Interviewer: The target is the LytTR family DNA-binding domain-containing protein from Intestinibaculum porci.

Target sequence: MKVKTNISPKFQETYAIICSDALNEEVEEAVAMLSHQSQPIVVLDRERQVILKPADIYMVKVEGRDVFIYTKQHRYLSRKRLYSMKEQVPDLLQISKSTLVNKAYLDCFEPGFSGSLLIKLENGLSDYVSRHYLPAFKKYLGL

Starting minibinder: GEEEEVTDAELERIFDEADLLRAARRARPLRRFARVVRRYQRRQGKPISDDLLRDALMAYAEGQ

The two are predicted to dock like this:
Amino acid sequence: MKVKTNISPKFQETYAIICSDALNEEVEEAVAMLSHQSQPIVVLDRERQVILKPADIYMVKVEGRDVFIYTKQHRYLSRKRLYSMKEQVPDLLQISKSTLVNKAYLDCFEPGFSGSLLIKLENGLSDYVSRHYLPAFKKYLGL
Amino acid sequence: GEEEEVTDAELERIFDEADLLRAARRARPLRRFARVVRRYQRRQGKPISDDLLRDALMAYAEGQ
């Protein structure tokens, strides 16, 4: 696919125009990419950028001043804040002020210290559920 | 599976908070727990409170 750009302050919003003699798979794939239907998540691994898919994400957690994205086996520094991650990845469920979990990977619950409730994910990641975030979890259970 | 779900007879015995917590402790997996809570809500005619839901989740967790 040949690509040309037209950059001017006269445009009120960014457009893409795909010119083709047919609505084929190449055109459909380009439309899907440009419409943000599978927007990739860019994270940091030292000095390089790594691209994740929403389904790769198990947990997002604030640790000190930083936001970390946990996959099945790795942890990455996020350039996005927790709220932005929640908006971008619909399967992320907030369980506390600092933590989102991917509801696709919920494994079980365990009793924690001092009557706290621990959520465990399928890869062994875990964190505590804050009382204030139970309404979102209630909706997930269909209650 | 369905062999592990709370039976209809057990669901019919859920009237108050004590029944809810007892049934929640025995429920496995999480889908069965959700059925127990929905039965309780139906009997009460109102949504479960967040506090009671937390207690039921604790009972479920303790009953592993």
């Amino acid at each position: 696919m040949k690509v040309k750009t037209n950059i001017s302050p006269k445009f009120q919003e960014t457009y893409a125009i795909i010119c083709s003699d047919a609505l084929n798979e190449e055109v459909e794939e380009a439309v899907a990419m440009l419409s943000h239907q599978s927007q990739p998540i860019v994270v940091l691994d030292r000095e390089r950028q790594v691209i994740l898919k929403p389904a790769d994400i198990y947990m997002v957690k604030v640790e000190g001043r930083d936001v970390f994205i946990y996959t099945k086996q790795h942890r990455y520094l996020s350039r996005k804040r927790l709220y932005s991650m929640k908006e971008q990845v619909p399967d992320l469920l907030q369980i506390s002020k600092s933590t989102l979990v991917n509801k696709a990977y919920l494994d079980c619950f365990e009793p924690g210290f001092s009557g706290s409730l621990l959520i465990k994910l399928e890869n062994g990641l875990s964190d505590y559920v804050s009382r204030h975030y139970l309404p979102a979890f209630k909706k997930y259970l269909g209650l | 599976g369905e062999e592990e779900e709370v039976t209809d007879a057990e669901l019919e015995r859920i009237f108050d908070e004590a029944d809810l917590l007892r049934a929640a402790r025995r429920a496995r997996p999480l889908r069965r727990f959700a059925r127990v809570v929905r039965r309780y809500q139906r009997r009460q005619g109102k949504p479960i409170s967040d506090d009671l839901l937390r207690d039921a989740l604790m009972a479920y967790a303790e009953g592993q």

All structures here are modelled, so every effect on binding is a prediction, not a measurement.

In binder helix 3, R38 hydrogen-bonds to the backbone of target L141. True or false: R38->F weakens predicted binding.

Designer: False; it stays about the same. F38 only grazes target L143, while binder A34 gains contact with target L141. The hydrogen bond seems dispensable, and the starting design remains the incumbent.

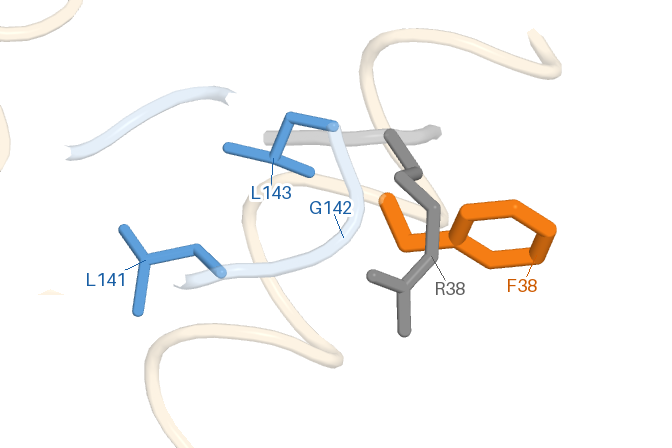
R38->F near target L141, G142 and L143, with the old side chain gray, the new one orange and target residues blue. In every panel, a dashed line is a polar contact in that particular model; some don't hold up in repeat predictions, and the text doesn't count them.

Interviewer: Binder L30, also in helix 3, rests against target F109 and L141. Can the L30->I mutant out-bind the incumbent?

Designer: No, the prediction is a tie, so L30 stays. Isoleucine meets the same residues, which suggests this hydrophobic patch accepts either shape.

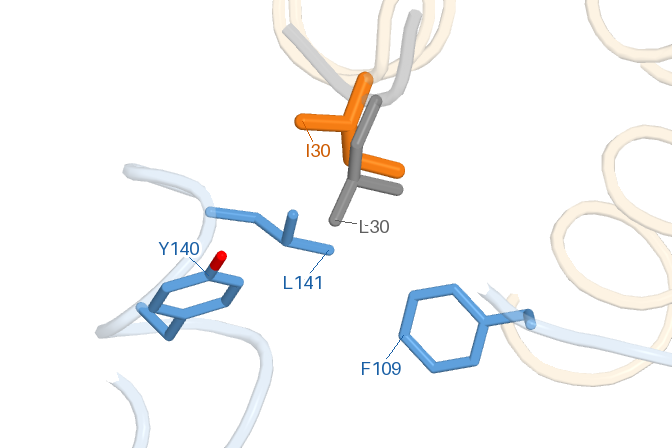
L30->I beside target F109, Y140 and L141.

Interviewer: In binder helix 4, D50 forms a salt bridge with target K138. Describe how D50->N compares with the incumbent.

Designer: It is predicted to bind more weakly. The mutant has no reliable placement on the target. Asparagine is similar in size but neutral, so the lost charge is the likely cause.

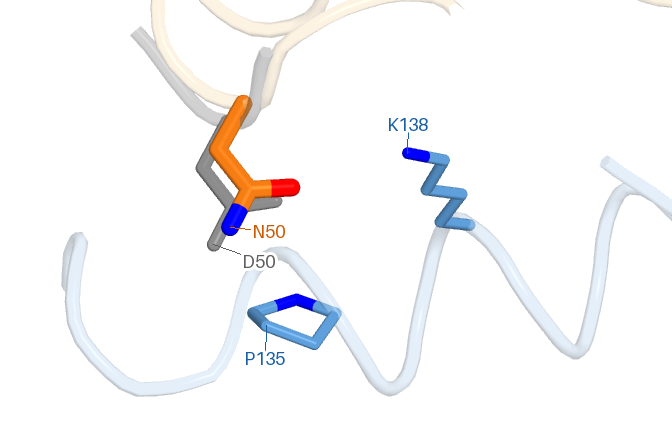
D50->N beside target P135 and K138.

Interviewer: True or false: with D50->Y at that same salt bridge, the binder falls behind the incumbent.

Designer: True, its predicted binding is weaker. Its position is again uncertain. Neither replacement offers target K138 a negative charge, which probably explains both results.

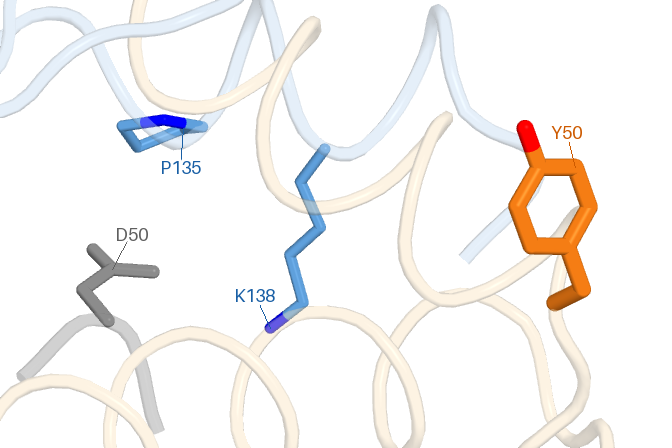
D50->Y laid onto the earlier design's pose, near target P135 and K138.

Interviewer: A34, in binder helix 3, only brushes target L141 and L143. Can A34->K out-bind the incumbent?

Designer: No, they are predicted to be about level. Lysine lies against target L141, but binder F33 loses its contact there, so the changes may cancel.

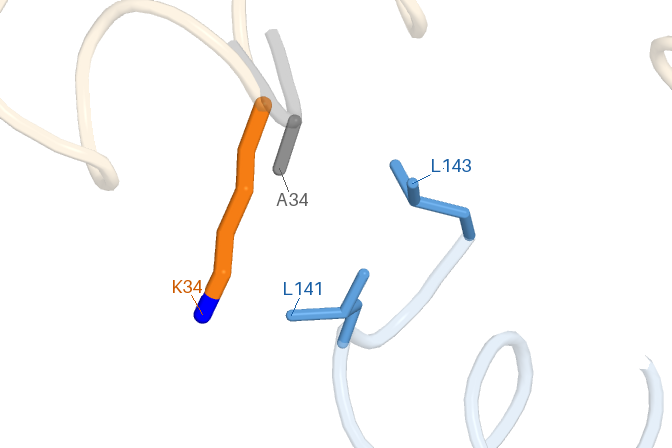
A34->K beside target L141 and L143.

Interviewer: Binder loop residue P47 scarcely reaches target K138. How does the P47->M mutant compare?

Designer: It is expected to bind much as the incumbent does. Methionine reaches target L143, but that added hydrophobic contact brings no evident benefit.

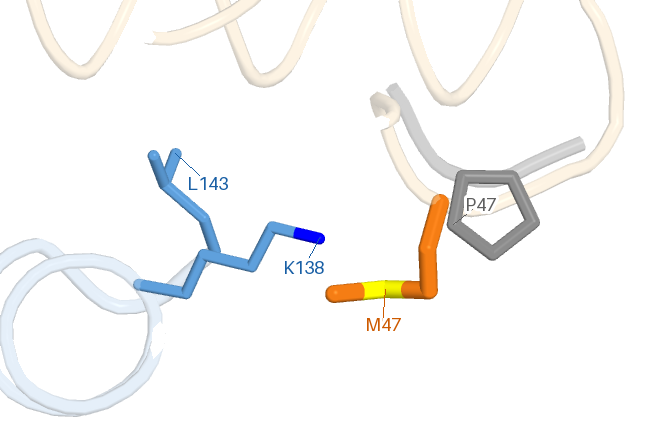
P47->M near target K138 and L143.

Interviewer: A61, in binder helix 4, sits against target F109, E110 and P111. True or false: A61->L binds less well than the incumbent.

Designer: True, according to the prediction. No dependable bound arrangement emerges. Alanine may fit so closely against this target strand that leucine has no room.

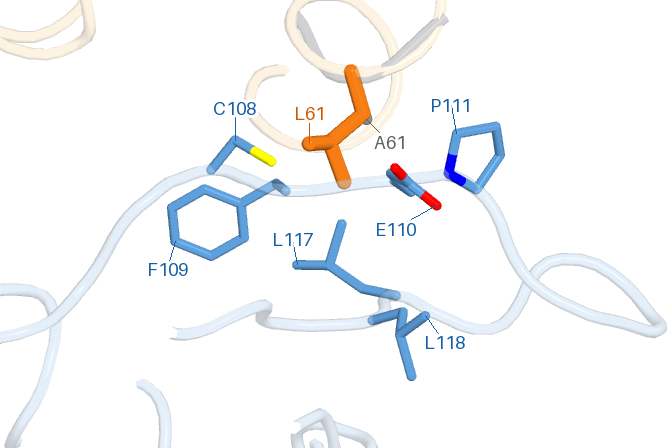
A61->L laid onto the earlier design's pose, near target F109, E110, P111 and L117.

Interviewer: V37, in binder helix 3, contacts target L143. Can V37->N beat the incumbent?

Designer: No, it is predicted to fall short. Its contacts are too uncertain to describe, but a polar amide is probably a poor partner for the target's oily leucine.

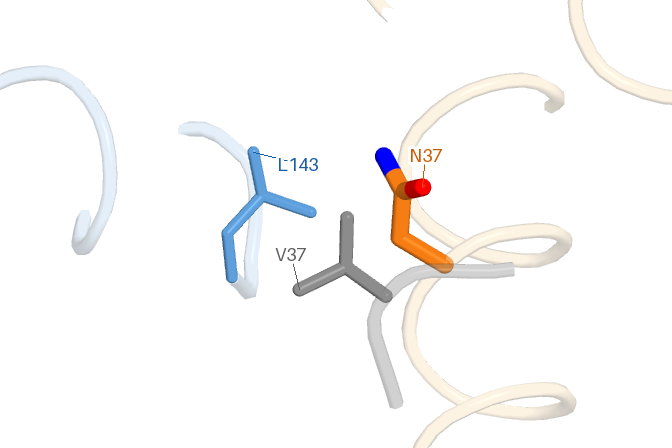
V37->N beside target L143.

Interviewer: R54, in binder helix 4, hydrogen-bonds to the target's G115 backbone, touches its L134 and lies near its positive R131. Describe how R54->W compares.

Designer: It is predicted to bind more tightly, and becomes the incumbent. Tryptophan spreads across target L117, V129, S130, R131 and L134, and binder L53 gains contact with target L134. Covering this partly hydrophobic surface and removing the charge repulsion probably outweigh the lost hydrogen bond.

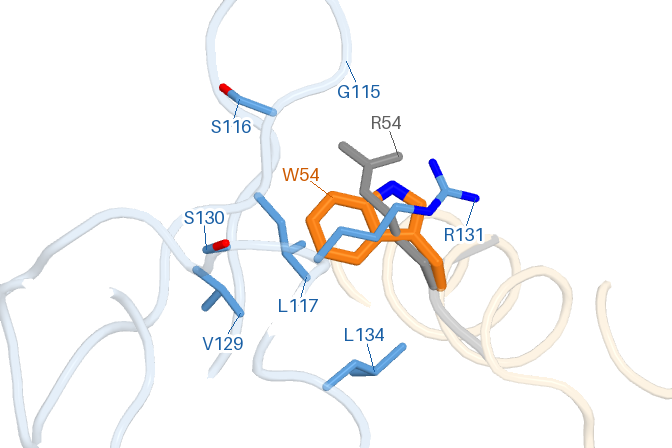
R54->W among target G115, L117, V129, S130, R131 and L134.

Interviewer: Binder A61 still faces target F109, E110 and P111. True or false: adding A61->M weakens the new incumbent.

Designer: True, predicted binding drops. Methionine keeps those neighbors and adds target L117, but binder M58 and E62 both lose target P111. As with leucine, the bulk may keep the helix from seating closely.

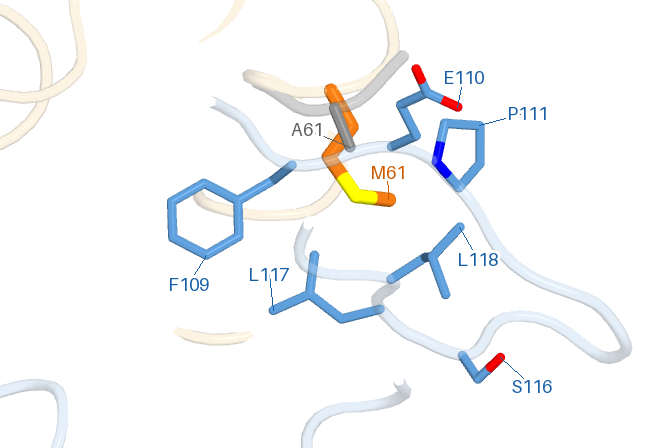
A61->M near target F109, E110, P111 and L117.

Interviewer: Binder W54 covers target L117, V129, S130, R131 and L134. Can W54->F out-bind it?

Designer: No, it ties in the prediction, so W54 stays. Phenylalanine retains target L117, R131 and L134. Binder D51 gains a backbone hydrogen bond and D55 a salt bridge, both with target R131; binder D50 reaches target P135, while binder A61 loses target P111. Either aromatic ring appears to serve.

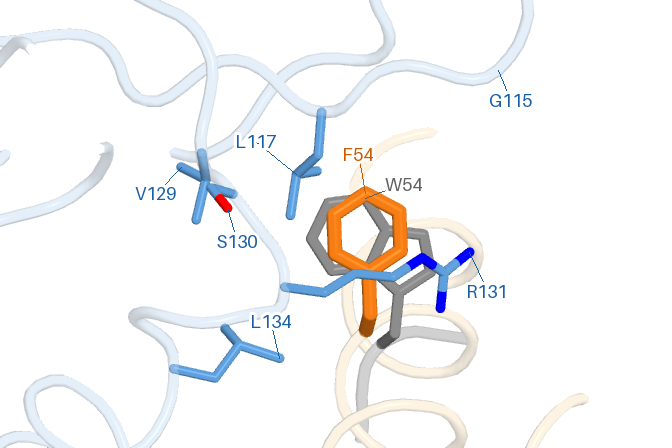
W54->F among target L117, V129, S130, R131 and L134.

Interviewer: R38->E reverses the charge of the binder residue that bonds to the target's L141 backbone. How does this mutant compare?

Designer: Its modelled binding is about the same as the incumbent's. Glutamate gives up the bond and just skims target L143, which binder L53 no longer contacts. Again, the arginine looks optional.

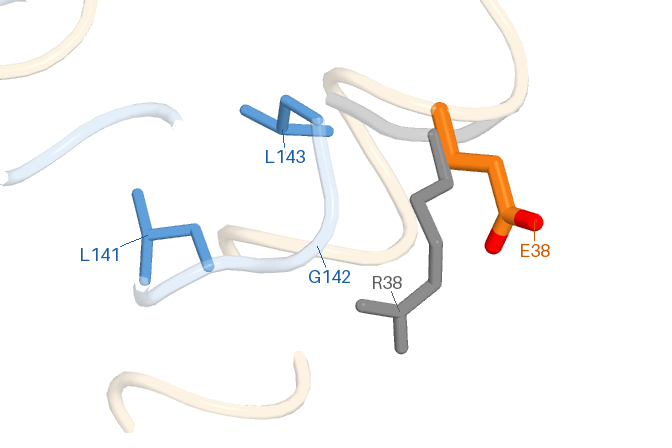
R38->E near target L141, G142 and L143.

Interviewer: D51, in binder helix 4, makes a salt bridge with target R131. True or false: D51->M binds less well than the incumbent.

Designer: False; it is predicted to do about as well. Methionine finds no lasting partner. Binder W54 gains target S116, while binder L57 and A61 lose target F109 and P111, respectively. This salt bridge seems to matter less than the one from binder D50.

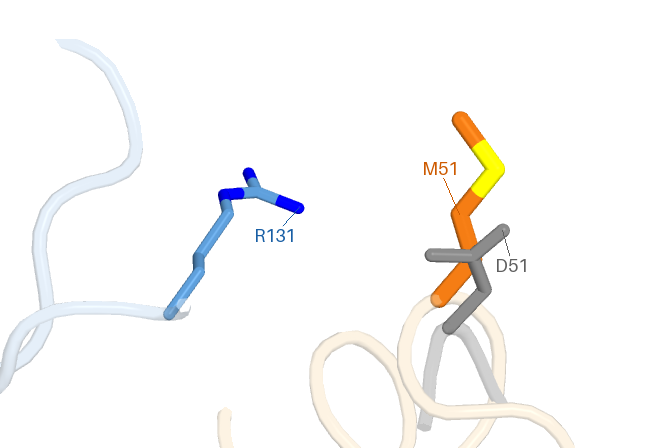
D51->M beside target R131.

Interviewer: Binder loop residue S49 has no stable contact with the target. Can S49->D out-bind the incumbent?

Designer: No, a tie is predicted. Aspartate doesn't engage the target either, which probably explains it. The incumbent still carries only R54->W.

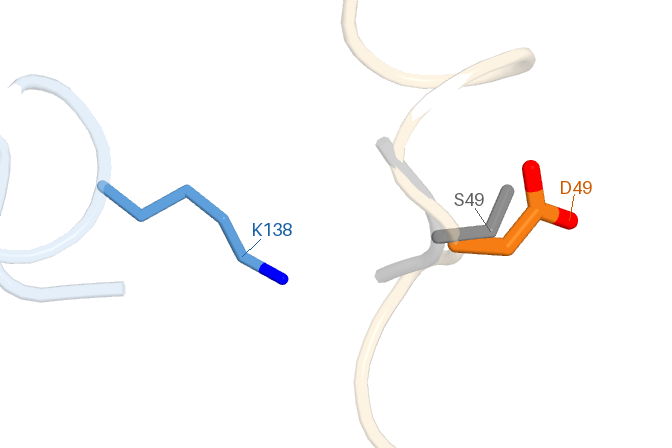
S49->D shown with target K138.

Interviewer: L57, in binder helix 4, leans on target F109 and L117. Describe how L57->A compares.

Designer: Its predicted binding is tighter, and the swap is kept. Alanine touches only target F109. Binder L30 gains target D107 and Y140, and binder R38 gains target L143. Meanwhile binder L53, W54 and M58 lose target L143, V129 and P111, respectively. A smaller residue may let the helices settle differently, though the contacts alone don't explain the gain.

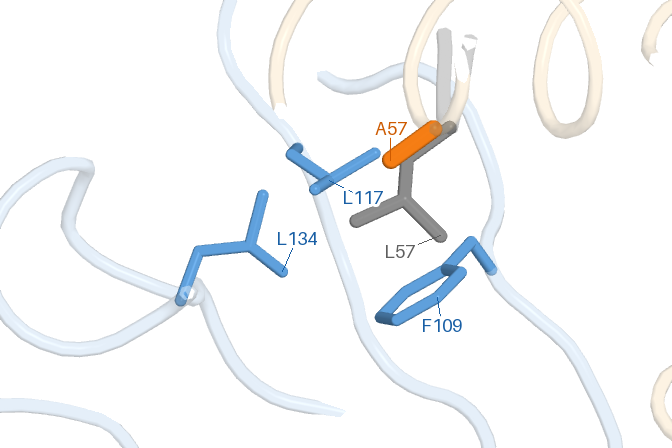
L57->A near target F109, L117 and L134.

Interviewer: Binder V37 still meets target L143. True or false: with V37->L, the binder no longer matches the R54->W + L57->A incumbent.

Designer: False; it is predicted to bind better, and takes over. Leucine spans target L141 and L143. Binder F33 shifts from target L141 to F109, while binder R38 loses target L143 and binder A57 loses target F109. Given the asparagine result, this site seems to reward a hydrophobic side chain with a little more reach.

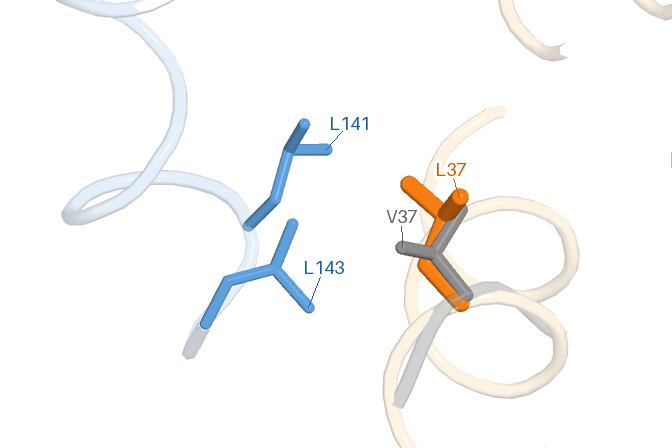
V37->L beside target L141 and L143.

Interviewer: Which design is best overall?

Designer: The one with V37->L + R54->W + L57->A. It is predicted to bind far better than the start, and its interface is modelled with confidence.

Final sequence: GEEEEVTDAELERIFDEADLLRAARRARPLRRFARVLRRYQRRQGKPISDDLLWDAAMAYAEGQ

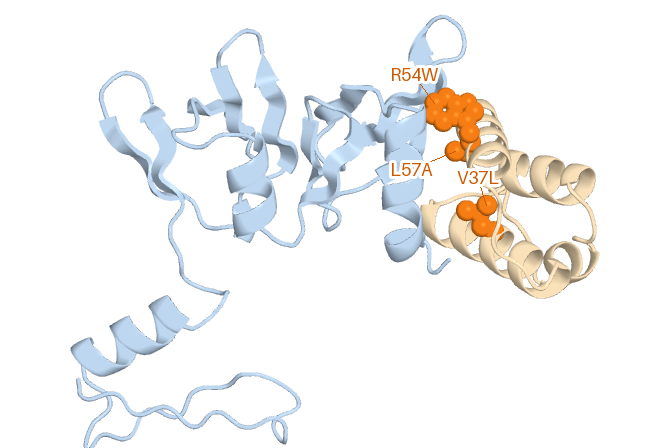
The final complex, with the target pale blue, the binder pale orange and the side chains changed by V37->L + R54->W + L57->A as orange spheres.

Interviewer: What does this target want from a binder?

Designer: The predictions favor a largely hydrophobic face built from helices 3 and 4. On the binder, that means an aromatic residue at 54 against target L117, R131 and L134, leucine at 37 against target L141 and L143, and leucine or isoleucine at 30 against target F109. Binder F33, L53, M58 and Y60 also line this face, though no swap tests them.

They also favor small residues in places: alanine over leucine at binder 57, at least alongside W54, and alanine at 61 against the target's F109 to P111 strand. The charge to keep is binder D50, paired with target K138, whereas binder positions 34, 38, 47, 49 and 51 tolerate the swaps tried. The predictions argue against a neutral residue at 50, bulk at 61, a polar side chain at 37, and arginine at 54 beside the target's R131.